The target is a YbjN domain-containing protein from Actinomycetes.

Target sequence: MATWADLKSYARSNYKISDEQQDLIKLVFETGNLRSQAVLLCHVTLADADEDWVQIESPFGELNSVNLVQALREVGNTLCGGVSVVGDMVTFRHAVPLLNLNINEFERPLALVTSTADRLEHLLTGADRY

Starting nanobody binder, numbered sequentially along the chain: QVQLVESGGGPVEAGGSLRLSCAASGRTSDVIFMAWFRQAPGKEREFLSVLDLVEGLRSIADSVKGRFTMSRDPAKITVYLQMNGLKPEDTAVYYCAASDDDNWYRARLEDGYDDWGQGTQVTVSS

Predicted starting complex, target first:
């Protein structure tokens, strides 16, 4: 993969898409025991370097209802990604550059973001809304 | 509240270039996003480009990618829209917008912005 268009084409062939816009794809993953997790693929450009990246991001709770200190402690053992706040949502996020991106360099972080966000949602909220 | 003043519009021949400016004043320290939109006669307002002033992220609409470039003055809250290869279909009122919301997913949406300029007219003749 080398472009956002390449990644979109790959995603249409390999994942369940629930929403698609010019710079955004929303994926839905089945995570076992009738649970599912939404993951957002967001095309962004790092303006100073003119570099295209994909943010792989999954919300796991609302800002006003999630224990942020607990969330931060729970992700302290993850290989990649981190906790972010976007609007009123708490998310688990990782980003990779698109130039010369191999499939495993996309799929491995995607799997980690998906599983980590699902785990955090279950642990911290007990719901499956994301 | 942020006041936004666009400038640099006007008539231009097809194939030409213009550089629009948007100067922000007022409560500018809270501004996260600044964006350009346009509205052609009889059409809805169209997203063109956005810059996240904190994270340095940029997005640009496919319809103008390669021809339009958004930039900022690092010393002040002023953003620019460099427009090259202008076509008659680019004729519109161009608007600057600002938001203190940090939600990138709303940054391409008209209703993601609370503060708007009055607009500057760009007219591209053939």
């Amino acid at each position: 993969m080398a472009t956002w268009a390449d990644l979109k084409s790959y995603a249409r062939s390999n994942y369940k898409i629930s929403d698609e816009q010019q710079d955004l794809i929303k994926l839905v993953f089945e995570t076992g025991n009738l649970r599912s997790q939404a993951v957002l693929l967001c095309h962004v450009t790092l303006a100073d370097a003119d570099e295209d990246w994909v943010q792989i991001e999954s919300p796991f709770g609302e800002l006003n209802s999630v224990n942020l200190v607990q969330a931060l402690r729970e992700v302290g053992n993850t290989l990649c990604g981190g906790v972010s706040v976007v609007g009123d949502m708490v998310t688990f996020r990782h980003a990779v550059p698109l130039l010369n991106l191999n499939i495993n360099e996309f799929e491995r972080p995607l799997a980690l973001v998906t599983s980590t966000a699902d785990r955090l949602e279950h642990l911290l909220t007990g719901a499956d809304r994301y | 509240q942020v006041q936004l003043v666009e400038s640099g519009g006007g008539p231009v021949e097809a194939g030409g270039s213009l550089r629009l400016s948007c100067a922000a004043s007022g409560r500018t320290s809270d501004v996260i996003f600044m964006a350009w939109f346009r509205q052609a006669p009889g059409k809805e307002r169209e997203f063109l480009s956005v810059l996240d002033l904190v994270e340095g992220l940029r997005s640009i609409a496919d319809s103008v990618k390669g021809r339009f470039t958004m930039s900022r003055d690092p010393a002040k809250i002023t953003v620019y829209l460099q427009m090259n290869g202008l076509k008659p279909e680019d004729t519109a009122v161009y608007y600057c917008a600002a938001s203190d919301d940090d939600n990138w997913y709303r940054a391409r949406l008209e209703d993601g912005y609370d503060d708007w300029g009055q607009g500057t007219q760009v007219t591209v003749s053939s």

Every structure and binding outcome here comes from computation, and nothing was measured.

## Step 1: S59G

S59G came out far behind the starting baseline in the prediction. Ser59, in CDR2, had hydrogen-bonded to the target's Asp23, and with glycine the binder could not be placed reliably. The missing hydroxyl or a looser backbone may have been responsible.

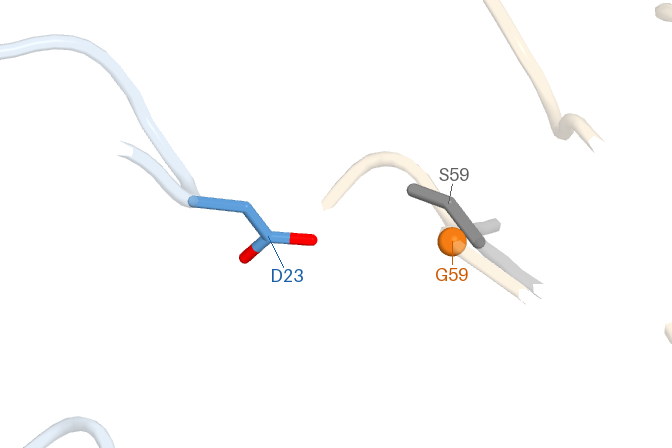
S59G beside target Asp23, with the old side chain in gray, the new one in orange and target residues in blue. Throughout, dashed lines are the polar contacts of just the one model drawn; the text counts only contacts that most of the models share.

## Step 2: D102N

D102N was predicted to strengthen binding and became the baseline. In CDR3, Asp102 had hydrogen-bonded to the backbone of target Gly87. Asn102 bonded to target Arg93 instead, while the binder's Asp101 took over at Gly87. Binder Tyr105 lost its contacts with target Cys42 and Glu57. A neutral amide, able to both donate and accept hydrogen bonds, may have suited this spot better than an acid.

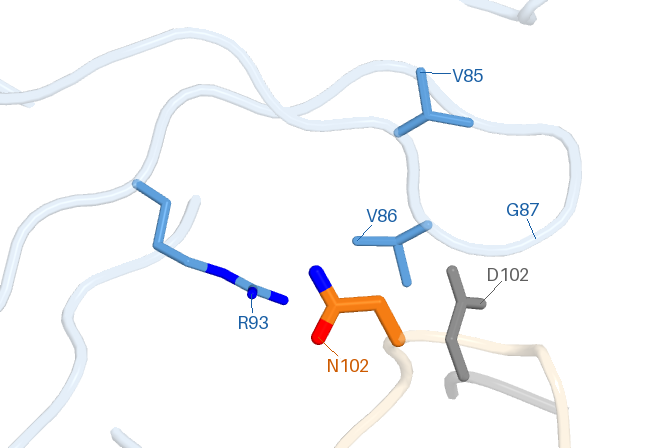
D102N with target Val85, Val86, Gly87 and Arg93.

## Step 3: G56S+Y105D

G56S+Y105D gave a much poorer predicted binder, with no dependable docked structure. Gly56 in CDR2 had paired backbone to backbone with target Ala47, and Tyr105 in CDR3 had bonded to target Asp19 and rested on Leu24. Aspartate probably fitted poorly among acidic and greasy residues, though the two mutations were not separated.

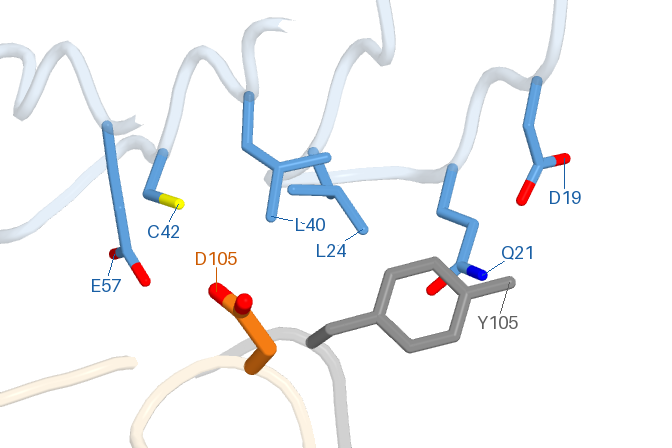
Y105D with target Asp19, Leu24, Leu40 and Glu57.

## Step 4: L57R

L57R was predicted to weaken binding. The binder's Leu57 had lain against target Val44 and Leu46. Arginine kept Val44 and bonded to Gln55, but left Leu46 and brought its positive charge near target Arg93, whose bonds to binder Asn102 disappeared. Repulsion plausibly contributed.

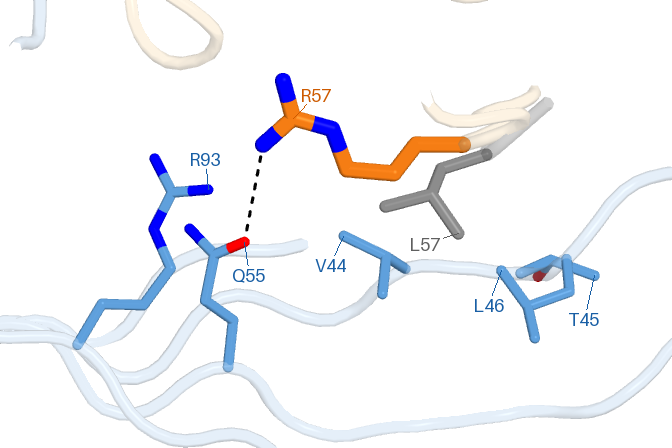
L57R with target Val44, Leu46, Gln55 and Arg93.

## Step 5: L57M+N103S

The prediction put L57M+N103S behind the baseline. Met57 kept leucine's contacts and also reached target Thr45 and Trp53. In CDR3, Asn103 had packed against target Val86, which the shorter serine only grazed. That loss may have outweighed methionine's reach, but either mutation could have been responsible.

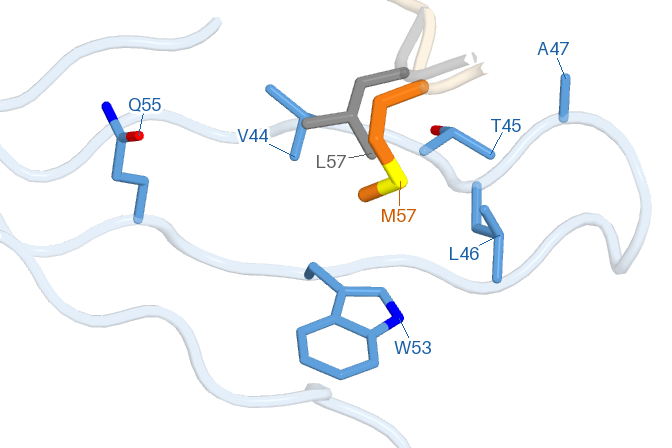
L57M with target Val44, Thr45, Leu46 and Trp53.

## Step 6: G56R+L57W

G56R+L57W made a poorer predicted binder. Arg56 kept the backbone bond to target Ala47 and added a salt bridge to Asp48, while Trp57 extended leucine's packing to target Thr45 and Trp53. Binder Asp101 and Asn102 lost their bonds to target Gly87 and Arg93, although other CDR3 contacts formed. The added contacts did not explain the decline.

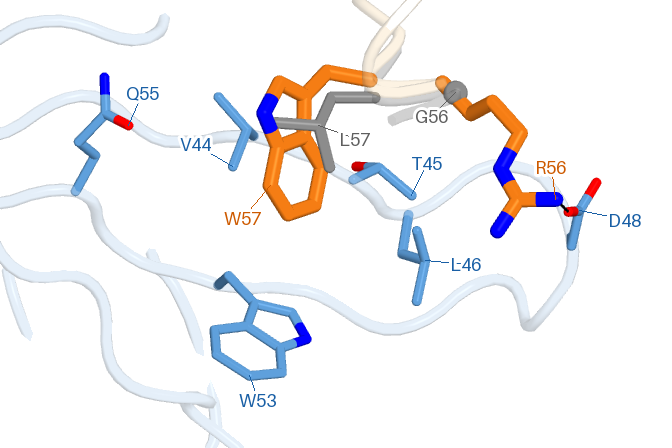
G56R+L57W with target Val44, Leu46, Asp48 and Trp53.

## Step 7: R58Y

R58Y came out about level in the prediction and was not kept. Like arginine, tyrosine at this CDR2 position held the backbone bond to target Thr45 and leaned on Ala47. It gave up the salt bridge to target Asp50 but packed against Thr45, suggesting that the charge was replaceable.

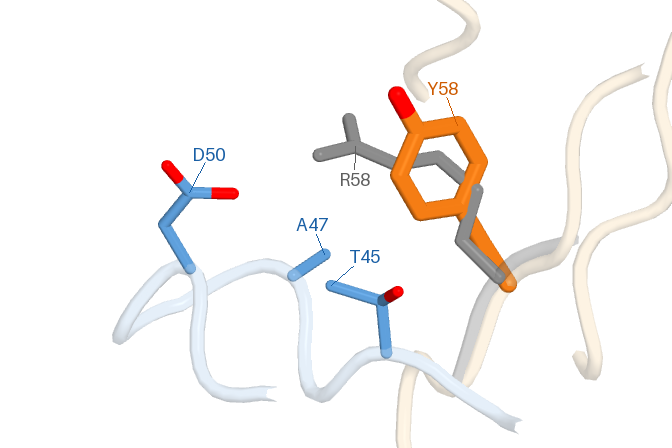
R58Y with target Thr45, Ala47 and Asp50.

## Step 8: W104R+L109G

W104R+L109G, both in CDR3, came out ahead in the prediction and became the baseline, with D102N retained. Trp104 had covered target Cys42 and Val44, whereas Arg104 hydrogen-bonded to Gln55. Position 109 had no lasting target contact before or after.

Binder Asn102 now bonded to the backbone of target Val85 and Gly87, and Asn103 packed against Gly87. Bonds from binder Ser59, Asp101 and the Asn102 backbone were lost. The loop may have settled more favorably, but neither mutation could be credited alone.

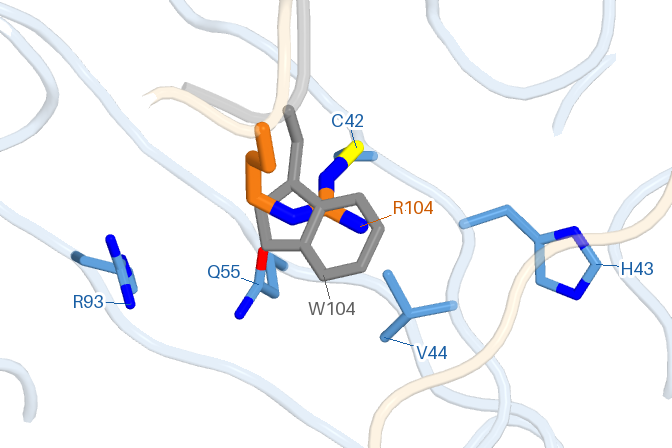
W104R with target Cys42, Val44 and Gln55.

## Step 9: G56L

With G56L, predicted binding weakened. The backbone bond to target Ala47 survived, but leucine added no contact, and binder Arg104 lost its bond to target Gln55. This CDR2 position may favor a backbone shape that glycine adopts most easily.

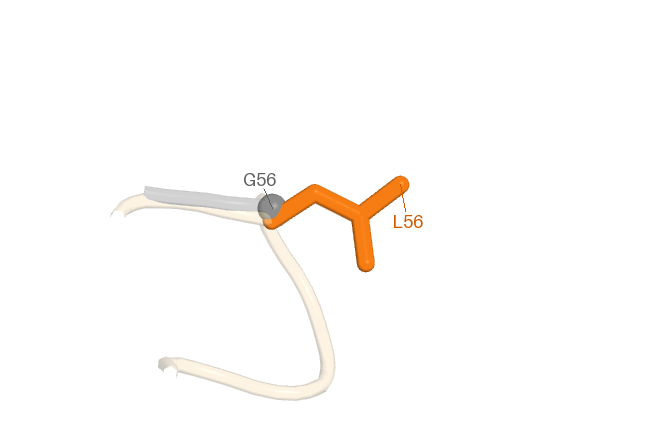
G56L, with no target residue near enough to be drawn.

## Step 10: R58N+N103S

R58N+N103S fell far behind in the prediction and yielded no trustworthy binding arrangement. Binder Arg58 had engaged target Thr45, Ala47 and Asp50, and Asn103 had rested on target Val86 and Gly87. Shortening both side chains may have removed too much packing from two loops at once.

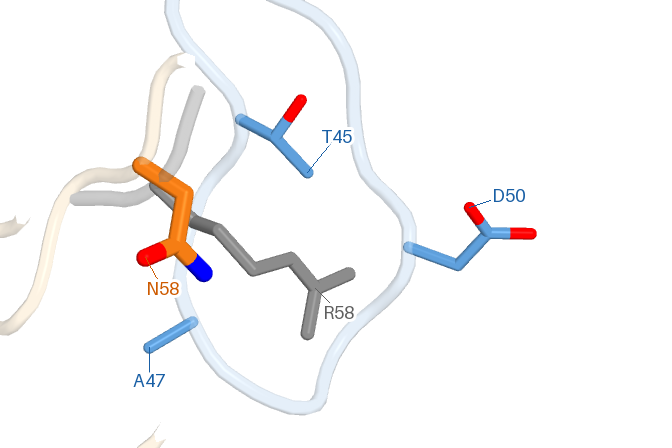
R58N with target Thr45, Ala47 and Asp50.

## Step 11: L51T+N102D

L51T+N102D was predicted to weaken binding sharply. Leu51 in CDR2 had only brushed target Ala47, and threonine made no stable contact. Binder Asp102 traded asparagine's bonds to target Val85 and Gly87 for a backbone bond and salt bridge with Arg93, while Tyr105 lost target Cys42 and Glu57. The result agreed with the preference for asparagine in step 2, although L51T may have shared the cost.

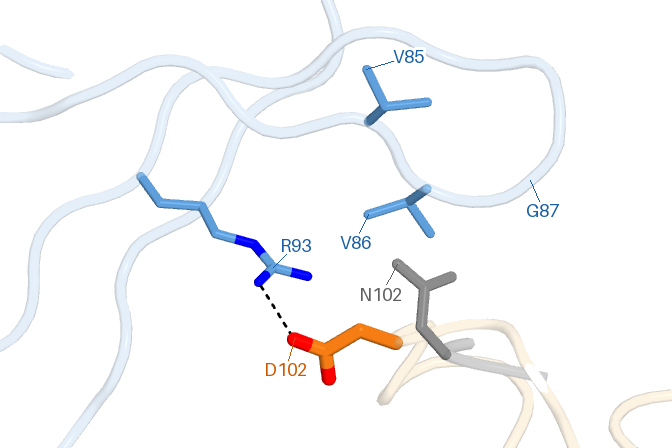
N102D with target Val85, Gly87 and Arg93.

## Step 12: D101Y

D101Y produced a far poorer predicted binder. Asp101 had been only marginally in touch with target Gly87, and tyrosine found no steady partner. Nearby, binder Asn102 changed its bonding to Gly87, and Asn103 came away from target Val86 and Gly87. The aspartate probably mattered by shaping CDR3.

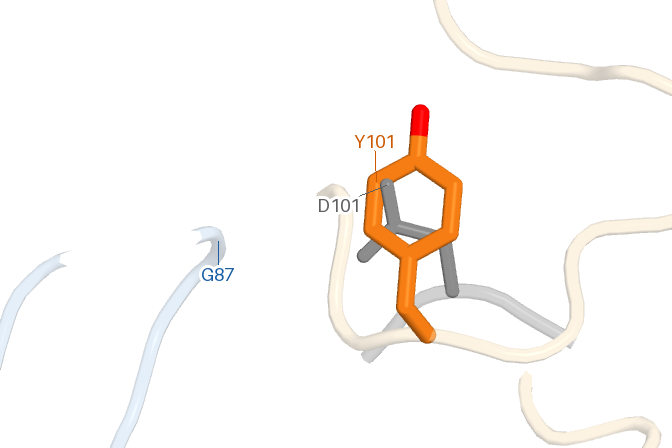
D101Y with target Gly87.

## Step 13: G56N+N102S

G56N+N102S trailed the baseline in the prediction. Asn56 preserved glycine's backbone bond to target Ala47 and added a hydrogen bond to Asp48. Ser102 merely skimmed target Val85 through Gly87, where asparagine had bonded to the backbone. The new bond apparently could not offset the cost of one or both mutations.

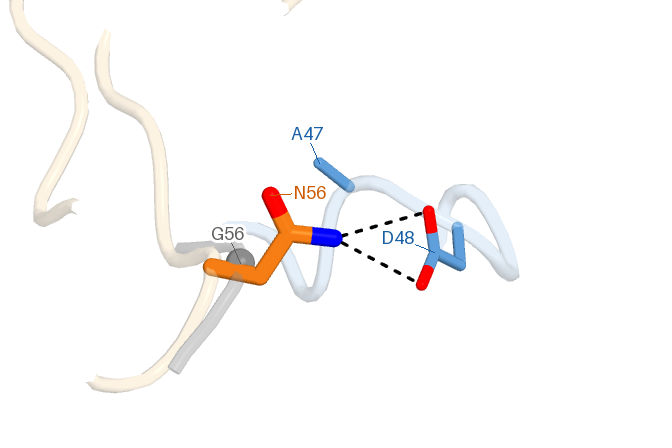
G56N with target Ala47 and Asp48.

## Step 14: N103F+R108G

Predicted binding weakened greatly with N103F+R108G, and no convincing complex emerged. Binder Asn103 had sat against target Val86 and Gly87. Arg108, also in CDR3, had bonded to target Gln22 and formed a salt bridge with Asp23. Glycine removed that side chain and phenylalanine may have crowded the target loop, but their shares remained unknown.

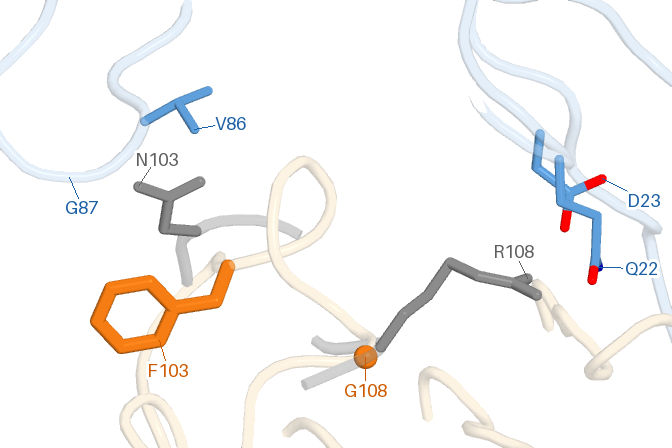
N103F+R108G with target Gln22, Asp23, Val86 and Gly87.

## Step 15: N102S

N102S alone came out behind in the prediction. Serine lost asparagine's bonds to the backbone of target Val85 and Gly87, probably because it was too short. Binder Arg104 also exchanged its bond to target Gln55 for packing on Val44. This mutation could therefore have accounted for the decline in step 13.

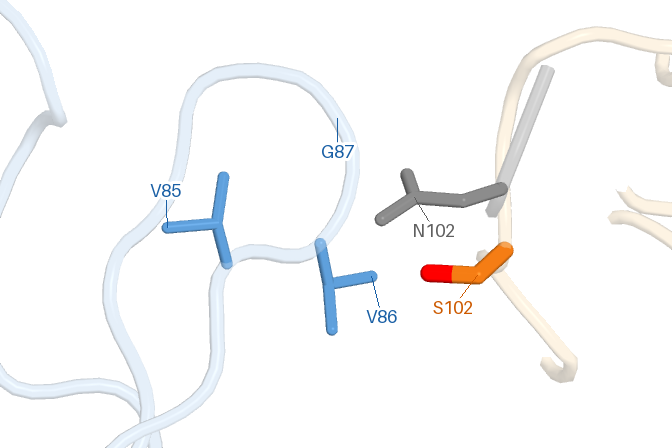
N102S with target Val85, Val86 and Gly87.

## Step 16: N102Y+Y105M

N102Y+Y105M was a much poorer predicted binder. Tyr102 lost asparagine's bonds and held no consistent contact. Tyr105 had packed against target Leu24, Leu40, Cys42, Glu57, Val86 and Met89 and hydrogen-bonded to Glu57, whereas Met105 reached only Val44. The binder shifted, and new salt bridges from its Arg72 and Arg106 to target Asp48 and Glu57 apparently did not compensate.

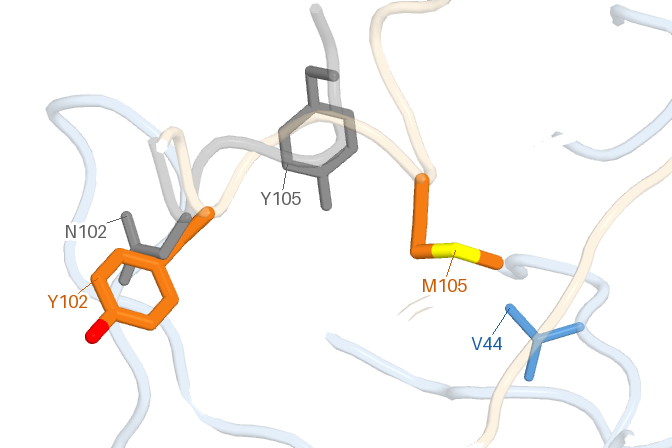
N102Y+Y105M with target Val44, the old binder overlaid on the new pose.

## Step 17: Y105M

On its own, Y105M landed far behind in the prediction. Methionine kept target Leu24 and Leu40 and made a backbone bond to Gln21, but lost Cys42, Glu57, Val86 and Met89. Binder Asn102 also lost its bonds to target Val85 and Gly87. A hydrophobic chain alone seemed insufficient here, lacking tyrosine's broad ring and hydroxyl.

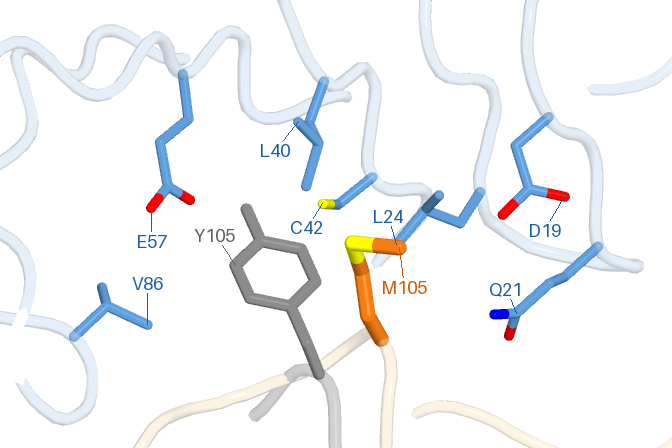
Y105M with target Gln21, Leu24, Leu40, Cys42, Glu57 and Val86.

## The final design

The best design, from step 8, carried D102N+W104R+L109G. It was a far better predicted binder than the start, with a moderately confident modelled interface.

Final sequence: QVQLVESGGGPVEAGGSLRLSCAASGRTSDVIFMAWFRQAPGKEREFLSVLDLVEGLRSIADSVKGRFTMSRDPAKITVYLQMNGLKPEDTAVYYCAASDDNNRYRARGEDGYDDWGQGTQVTVSS

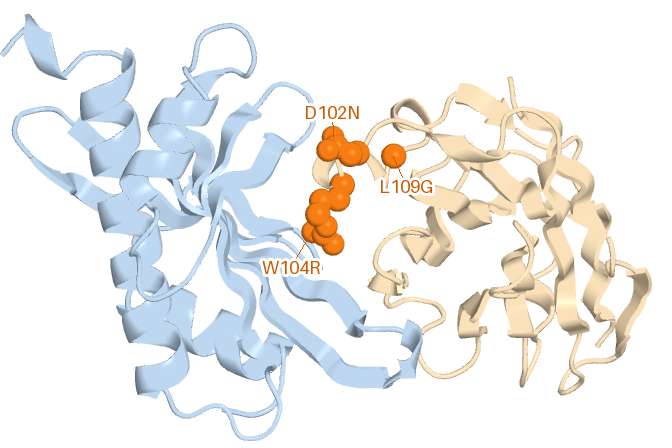
The final complex, with the target in pale blue, the binder in pale orange and the changed side chains as orange spheres.

## What the target favored

In CDR3, the predictions favored tyrosine at 105, covering the target's hydrophobic patch around Leu24, Leu40 and Val86 while bonding to Glu57. They preferred asparagine at 102, facing the backbone of target Val85 and Gly87, and aspartate over tyrosine at 101. Arg104 with Gly109 was supported only as a pair. Binder Asn103 and Arg108 contacted target Val86 and Asp23, respectively, but neither was changed alone.

CDR2 paired through its backbone with target Thr45 and Ala47. The predictions there favored glycine at 56, leucine at 57 against target Val44 and Leu46, a large side chain such as arginine or tyrosine at 58, and serine over glycine at 59. Framework Ile60 and Asp62 bonded to target Gln22 and went untested.

The predictions argued against adding a side chain at binder position 56, placing a positive charge at 57, or replacing Asn102 or Tyr105. Extra contacts and new salt bridges were not enough by themselves to improve predicted binding.